# Side-chain chemistry in a designed minibinder for an ArsR family regulator

The target is an ArsR family transcriptional regulator from Paenibacillus, possibly one domain of it.

Target sequence: MERTMEEVCEDTCTGTELAADDWNGTRIDEQTAIDLAELFKALGDPTRMKLIYALLDRELCVHDLCVILNMTQSAVSHQLRYLRNVRIVKRRKTGKTVYYSLDDTHVKEIVLLTIQHLAHG

Starting binder, the first working design: PPLPPRLREILLDFFRAQARESEDPAEAALFGRLYEAFRAGSEEGARVLAEYNIDAEFFFADFNADDPADVKDALEMLASILLQELRARQ

Predicted complex (target, then binder):
């Protein structure tokens, strides 16, 4: 869409009419918005943030996380199953022990950048 | 509330297999005990899990028996925790 002005604009602000193509560039599709919301919902809990932080550069089992975070097995297990279901953590079995780590580097980068932001802000 | 019958069936098969596959007699005995407890009933099985600091209702709260990946992950996590608790008590 085109803003039409004859000689001098008398309005202080009437908004901007956007062409259909501009809407594609300013819009997010529904599924992407849902996926983003789920990710930040998972990160928006202090207990889960402590667990994620422990896994930033480490592969840990449930027992290790219980000791490090002073949490019960039931609490750690519940959080790990949630985080795996939303693909924030992954698991690897070695012998009879299951170890957990962050699924990819993007969550790690988001957490570290946010910590930097909070330290400067 | 009692564990779903589908979950009980999955746990029975799993504990029987673990008891057969374990080379360590203490591990085999633990899984055998869990098998017999869950065979007697889900409440008895849950009581044995509680002895190993596992709240069965909480541990399985969002369990999806129709998702093979969730089944595998939950069972392997359960076994890992049980064996770590067993070793800590030896």
């Amino acid at each position: 869409m085109e803003r039409t002005m004859e000689e001098v604009c008398e309005d202080t602000c009437t908004g901007t009419e956007l062409a259909a193509d501009d809407w594609n560039g300013t819009r997010i599709d529904e599924q992407t918005a849902i996926d983003l919301a789920e990710l930040f919902k998972a990160l928006g809990d202090p207990t889960r943030m402590k667990l994620i932080y422990a896994l930033l550069d480490r592969e840990l089992c449930v027992h290790d996380l219980c000791v490090i975070l002073n949490m019960t097995q039931s609490a750690v297990s519940h959080q790990l199953r949630y985080l795996r279901n939303v693909r924030i953590v992954k698991r690897r079995k070695t012998g009879k022990t299951v170890y957990y780590s962050l699924d990819d580097t993007h969550v790690k980068e988001i957490v570290l950048l946010t910590i930097q932001h909070l330290a400067h802000g | 509330p009692p564990l779903p019958p589908r979950l009980r069936e999955i746990l029975l098969d799993f504990f029987r297999a673990q008891a057969r596959e374990s080379e360590d007699p203490a591990e085999a005995a633990l899984f055998g005990r869990l098998y017999e407890a869950f065979r007697a009933g889900s409440e008895e099985g849950a009581r044995v899990l509680a002895e190993y600091n596992i709240d069965a209702e909480f541990f399985f709260a969002d369990f999806n028996a129709d998702d093979p990946a969730d089944v595998k992950d939950a069972l392997e996590m359960l076994a890992s925790i049980l064996l770590q608790e067993l070793r800590a008590r030896q």

Every structure and every outcome described here is computed; none has been measured.

## The D55 loop and the far half of helix 5

Trial 1 introduces D55Y/I81Y. Predicted affinity falls, and the working design stays as it is. D55 lies in a binder loop, where its backbone hydrogen-bonds to the target's S74; I81, on helix 5, packs against the target's V62 and Q73. Neither tyrosine is placed with confidence. Tyrosine is bulkier and more polar than isoleucine, which may suit the V62 contact poorly, but the two mutations cannot be separated.

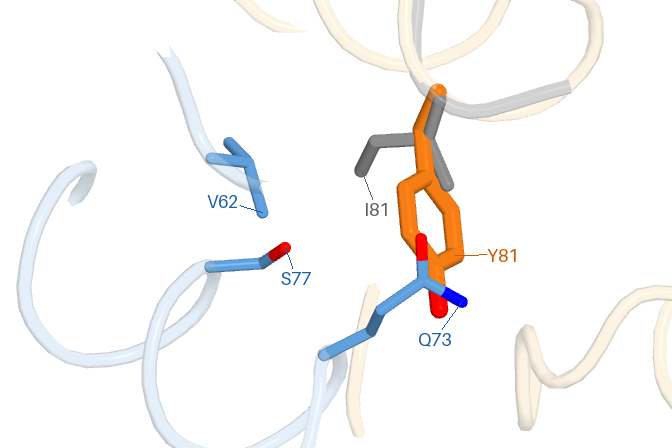
Binder mutation I81Y near target residues V62, Q73 and S77, with the old side chain gray, the new one orange and the target blue; the variant is laid onto the earlier design's pose. Only one of the repeated predictions is pictured each time, with dashes for its possible hydrogen bonds; the text counts only contacts that most of the models share.

Trial 2 introduces I54L/I81L, and this pair too is predicted to be harmful. The working design is kept. I54, a loop residue, makes only slight contact with the target's S74, while I81 has the packing described above. The model settles on no reliable position for either leucine. Leucine matches isoleucine in size and greasiness, so simple chemistry does not explain the drop.

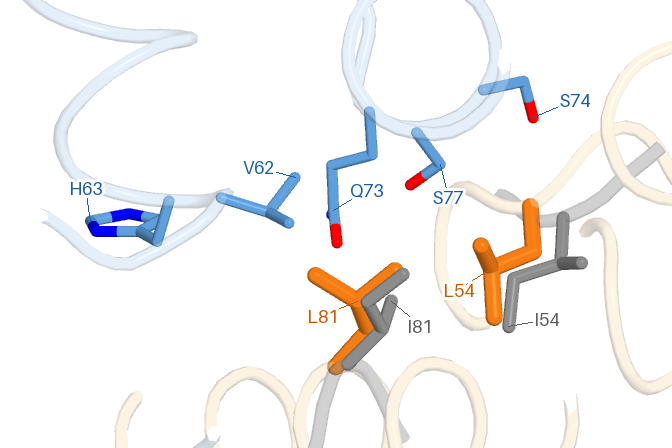
Binder mutations I81L and I54L near target residues V62, H63, Q73, S74 and S77.

## Helix 4 over the target's S74

Trial 3 introduces F58E/Q84H. Predicted affinity rises by a large margin, and both mutations are carried forward. F58, on helix 4, packs against the target's S74 and H78; E58 packs against S74 and A75 instead. On helix 5, H84 keeps the packing on the target's H63 that Q84 had. Nearby, the binder's F59 gains packing on S74, and A61 gains packing and a backbone hydrogen bond to H78. In exchange, E76 loses its salt bridge with the target's K93, and M77 its packing on R81. A charged side chain probably suits the polar S74 better than phenylalanine does, though Q84H may share the credit.

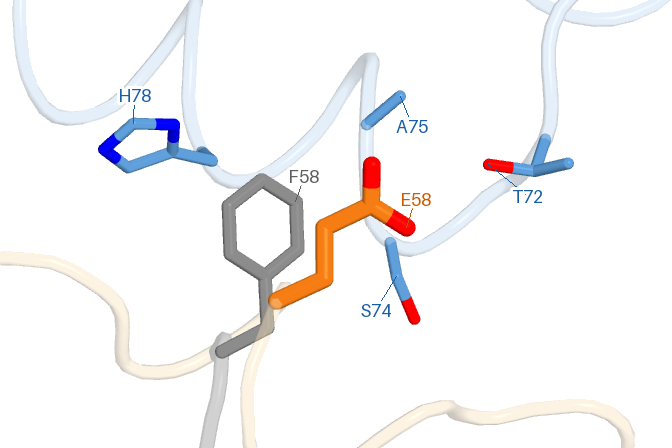
Binder mutation F58E near target residues T72, S74, A75 and H78.

## Helix 5 along the target's K96 and T97

Trial 4 introduces D55Q/S80W, and predicted affinity falls steeply. The working design is unchanged. S80, on helix 5, uses its side chain to hydrogen-bond to the backbone of the target's K96 and V98, and D55 again offers its backbone to S74. With the mutations, neither residue has a dependable modelled position. Tryptophan is far larger than serine, so crowding is a likely cause at position 80, but D55Q may contribute.

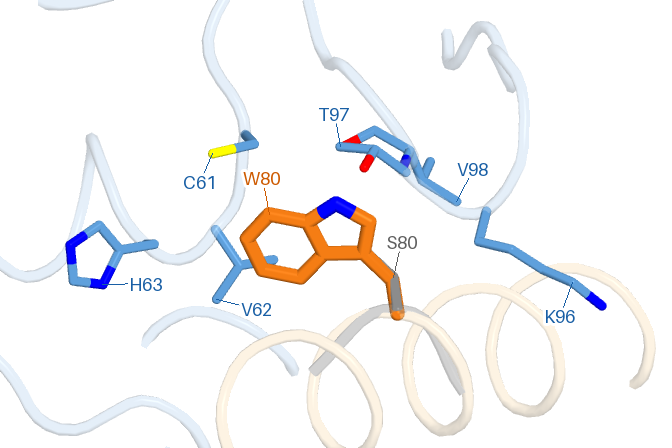
Binder mutation S80W near target residues C61, V62, H63, K96, T97 and V98, with the variant laid onto the earlier design's pose.

Trial 5 introduces S22D/A79Q. The pair is predicted to be helpful, and it joins the working design. Neither S22, in a loop, nor A79, on helix 5, has a lasting contact with the target beforehand. Afterwards D22 forms a salt bridge with the target's K96, and Q79 packs on the same lysine. Opposite charge plausibly accounts for part of the gain; the share of each mutation is unknown.

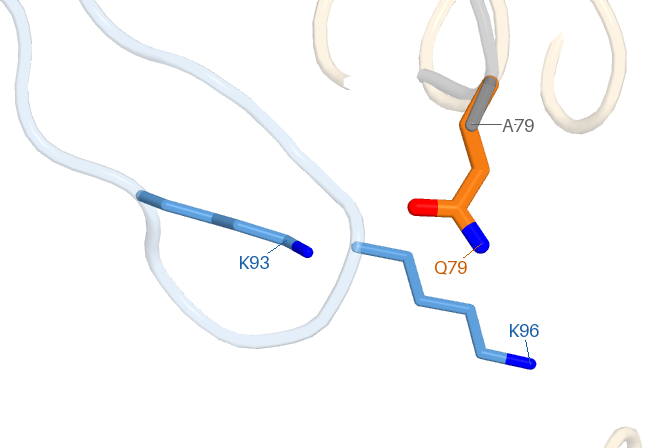
Binder mutation A79Q near target residues K93 and K96.

Trial 6 introduces S80Y/I81F. Predicted affinity falls, so neither mutation is kept. The contacts alone might suggest otherwise: S80 packs only on the target's T97 at this stage, whereas Y80 reaches V62, H63 and T97, and its side chain hydrogen-bonds to the backbone of H63. F81 keeps the packing on V62 and Q73 and adds C66. Elsewhere, however, the binder's D73 loses a hydrogen bond to Y100, and E85 its packing on Q73. Two larger side chains side by side may disturb their neighbours more than they add.

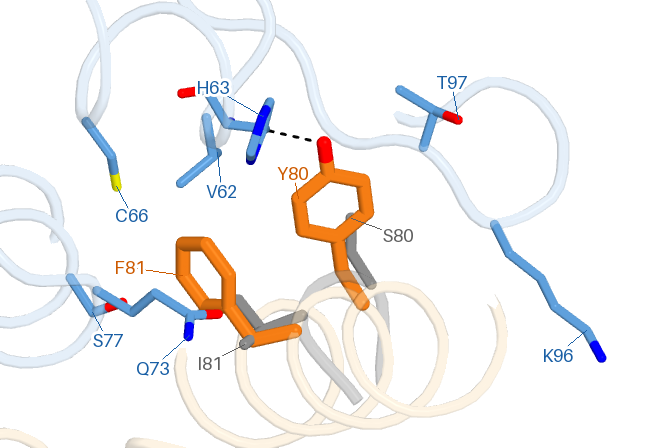
Binder mutations S80Y and I81F near target residues V62, H63, C66, Q73, S77, K96 and T97.

## F59 against the target's S74 and S77

Trial 7 introduces D55E/F59G, which is predicted to be harmful; the working design stands. F59, on helix 4, packs on the target's S74 and S77, and its backbone hydrogen-bonds to R81. G59 retains only faint contact with S74 and R81. E55, by contrast, keeps the backbone hydrogen bond to S74. Glycine has no side chain to fill the space, which probably explains much of the loss.

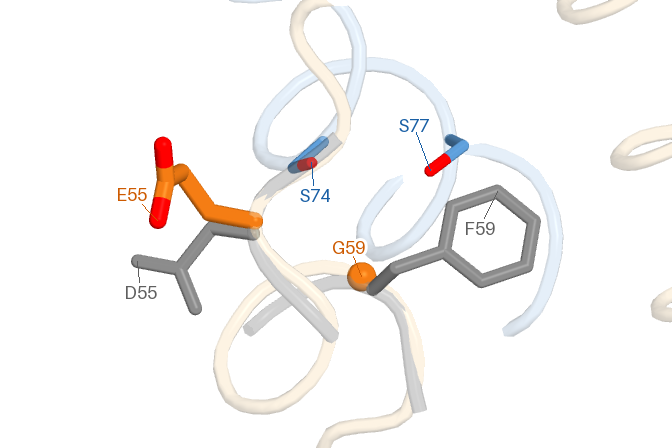
Binder mutations F59G and D55E near target residues S74 and S77.

Trial 8 introduces F59L/K72L. Again predicted affinity falls, and the working design is retained. L59 preserves every listed contact of F59, and position 72, on helix 5, only grazes the target's R91 before and after. The binder's D70 even gains packing on R81 and a hydrogen bond to N85, and Q79 a hydrogen bond to K93, while M77 loses packing on V62. These contacts do not explain the result.

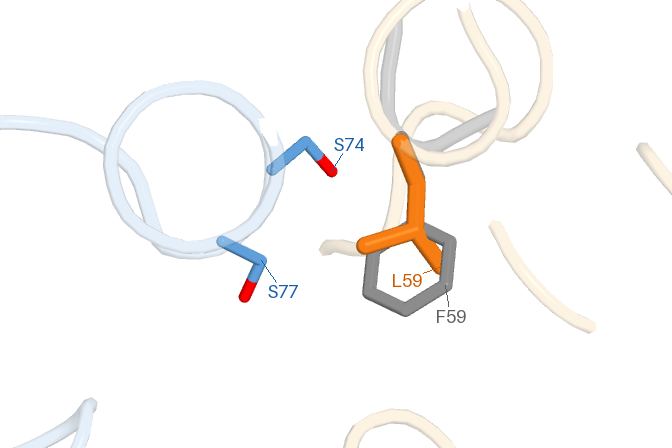
Binder mutation F59L near target residues S74 and S77.

## The D62 loop and the near half of helix 5

Trial 9 introduces D62N/H84D, and the predicted loss is large. Neither mutation is carried forward. D62, in a loop, hydrogen-bonds to the target's H78; N62 only brushes H78 and R81. D84 likewise keeps just a trace of H84's packing on H63, and the binder's N53 loses its backbone hydrogen bond to Q73. Losing the negative charge at 62 may matter beside R81, but H84D clouds the reading.

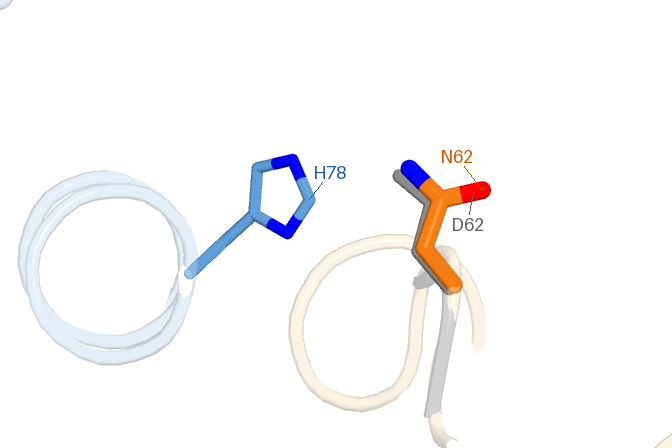
Binder mutation D62N near target residue H78.

Trial 10 introduces Y52N/A74K. This pair is predicted to be strongly harmful, and the working design remains. Y52, on helix 3, lightly touches the target's Q73; A74, on helix 5, lightly touches R81. Neither replacement is modelled with confidence. Lysine is much longer than alanine, and may be hard to fit at 74.

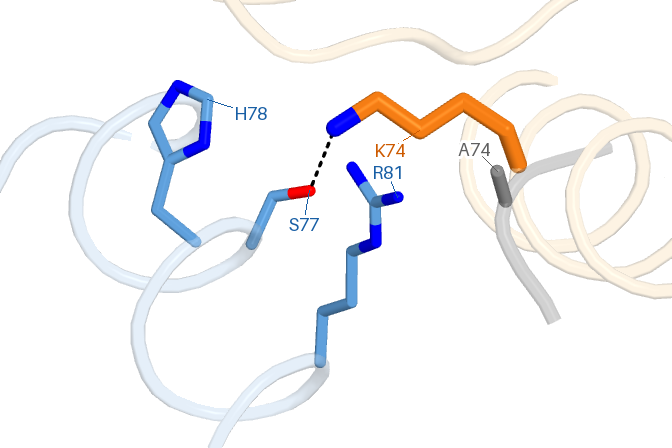
Binder mutation A74K near target residues S77, H78 and R81.

Trial 11 introduces D62R/A74D. Predicted affinity falls, and the working design does not change. R62 packs on the target's H78 but no longer hydrogen-bonds to it. D74 gains packing on R81 and salt bridges with R81 and R84, yet the binder's D70 shifts its own salt bridge from R81 to R84. S80 gains packing on V98, A61 loses packing on H78, and D73 loses its hydrogen bond to Y100. Swapping an acid for a base at 62, close to R81, is a plausible cost that the new salt bridges do not offset.

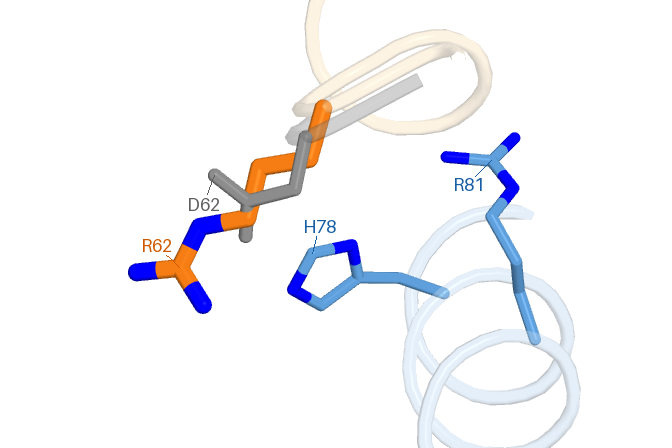
Binder mutation D62R near target residues H78 and R81.

## The middle of helix 5 over the target's R91 and K93

Trial 12 introduces F59H/E76P, and predicted affinity drops sharply. The working design is kept. H59 still packs on the target's S74, keeps the backbone bond to R81, and replaces packing on S77 with a hydrogen bond. E76, on helix 5, both packs on and forms salt bridges with R91 and K93; P76 merely skims them and V98. The binder's K72 gains a backbone hydrogen bond to R91, but D73 loses its bond to Y100 and M77 its packing on V62. Proline is probably too short to cover R91 and K93.

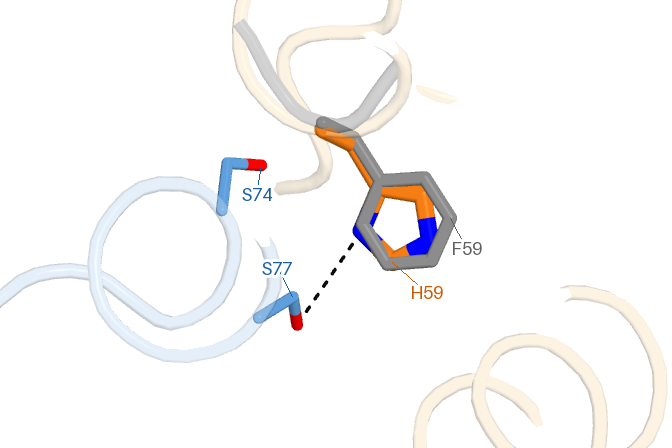
Binder mutation F59H near target residues S74 and S77.

Trial 13 introduces E76W/L83Y. Predicted affinity rises, and both mutations enter the working design. W76 gives up the salt bridges of E76 but packs on the target's R91, K93 and V98. Y83, further along helix 5, packs on K96 as L83 did. The binder's M77 gains packing on L80 and R81 and loses it on V62; Q79 gains a hydrogen bond to K93, and D73 loses one to Y100. A broad aromatic surface can lie well against long, positively charged side chains, a likely reason for the gain, though its division between the two mutations is unresolved.

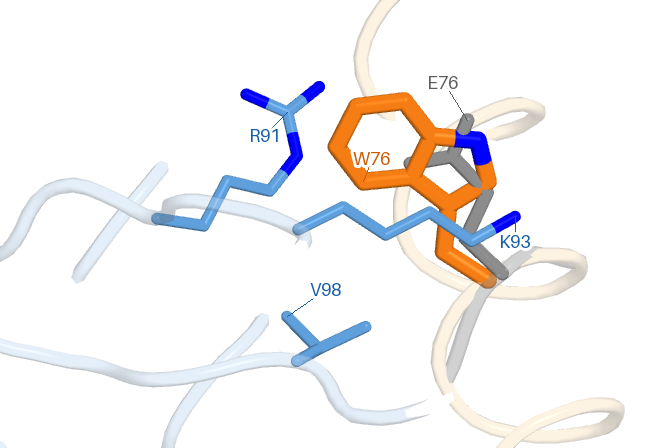
Binder mutation E76W near target residues R91, K93 and V98.

## Acidic positions facing the target's arginines and Q73

Trial 14 introduces F63A/D67E, which is predicted to be very harmful, and the working design stays. Both are loop residues with light contacts: position 63 grazes the target's R81 before and after, while E67 loses D67's slight touch on R84 and N85. D70 gains packing on R81 and a hydrogen bond to N85. Such small changes do not account for so large a fall.

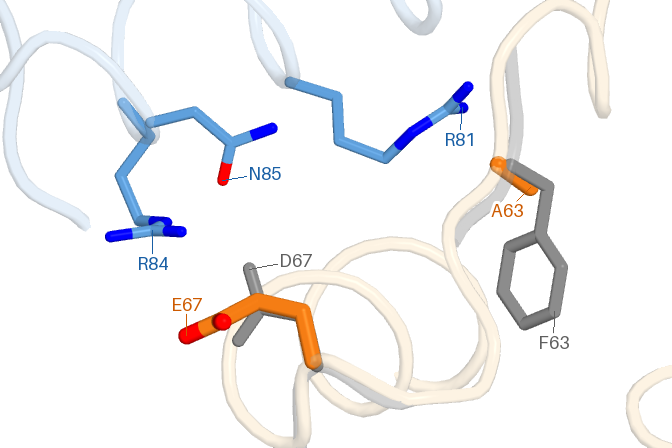
Binder mutations F63A and D67E near target residues R81, R84 and N85.

Trial 15 introduces D62N/D70V. Predicted affinity falls heavily, and neither mutation is retained. N62 loses the hydrogen bond to the target's H78, and V70, on helix 5, loses D70's salt bridge with R81. The binder's A61 also loses its contacts with H78 and R81, while S80 and H84 gain packing on T97. Valine has no charge to pair with arginine, a probable part of the cost.

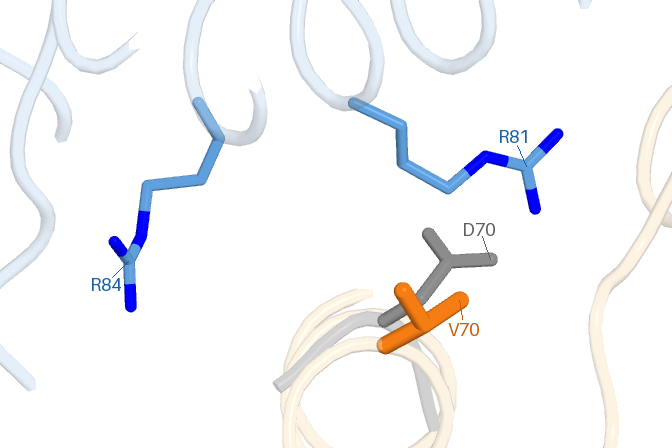
Binder mutation D70V near target residues R81 and R84.

Trial 16 introduces D67E/E85M, and the pair is predicted to be severely harmful, leaving the working design untouched. D67 lightly touches the target's R84 and N85; E85, on helix 5, hydrogen-bonds to Q73. Neither new residue is confidently placed. Methionine is less polar than glutamate and may serve Q73 poorly, but D67E could be equally responsible.

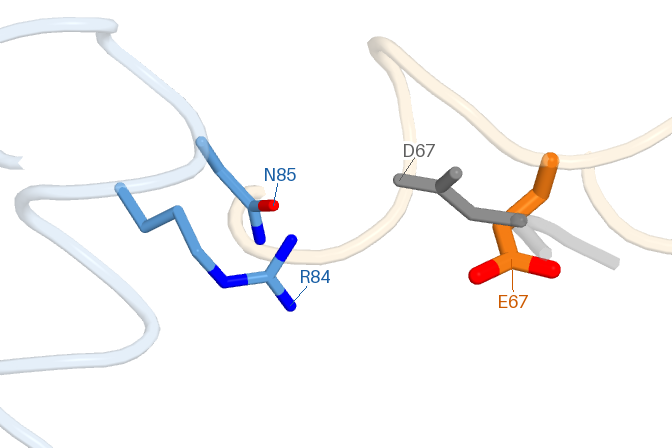
Binder mutation D67E near target residues R84 and N85.

## The final design

The best design overall is the one reached in trial 13. It combines F58E/Q84H, S22D/A79Q and E76W/L83Y, and its predicted affinity is far above that of the starting binder.

Final binder: PPLPPRLREILLDFFRAQAREDEDPAEAALFGRLYEAFRAGSEEGARVLAEYNIDAEEFFADFNADDPADVKDALWMLQSILYHELRARQ

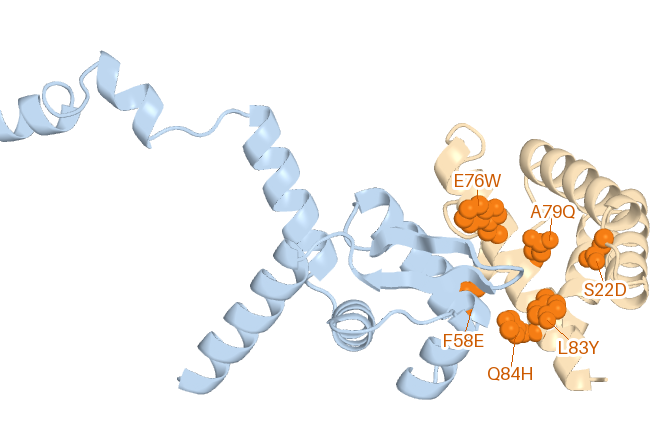
The whole final complex, with the target pale blue, the binder pale orange and the side chains that differ from the start shown as orange spheres.

## What this target wants from a binder

The predictions favor acidic side chains where the target presents its positive residues: D22 and E27 at K96, D70 at R81, and D73 at R84 and R91. D62 also appears worth keeping, since asparagine fails there twice and arginine once, always alongside another mutation.

Over R91 and K93, position 76 favors a side chain with reach. Glutamate serves, tryptophan comes with a further gain, and proline comes with a large loss. At K96, Q79 and Y83 supply packing.

Against V62 and Q73, isoleucine at 81 outlasts tyrosine, leucine and phenylalanine. Its neighbour S80 is best left small, as tryptophan and tyrosine both accompany losses. Against S74 and S77, phenylalanine at 59 outlasts glycine, leucine and histidine, while glutamate at 58 belongs to the largest single gain.

The predictions advise against enlarging A74, even with a charge that can pair with arginine, and against lengthening D67 to glutamate, which accompanies two large losses. They also favor leaving D55 and E85 alone. Because every trial changes two residues, these preferences remain provisional for any single position.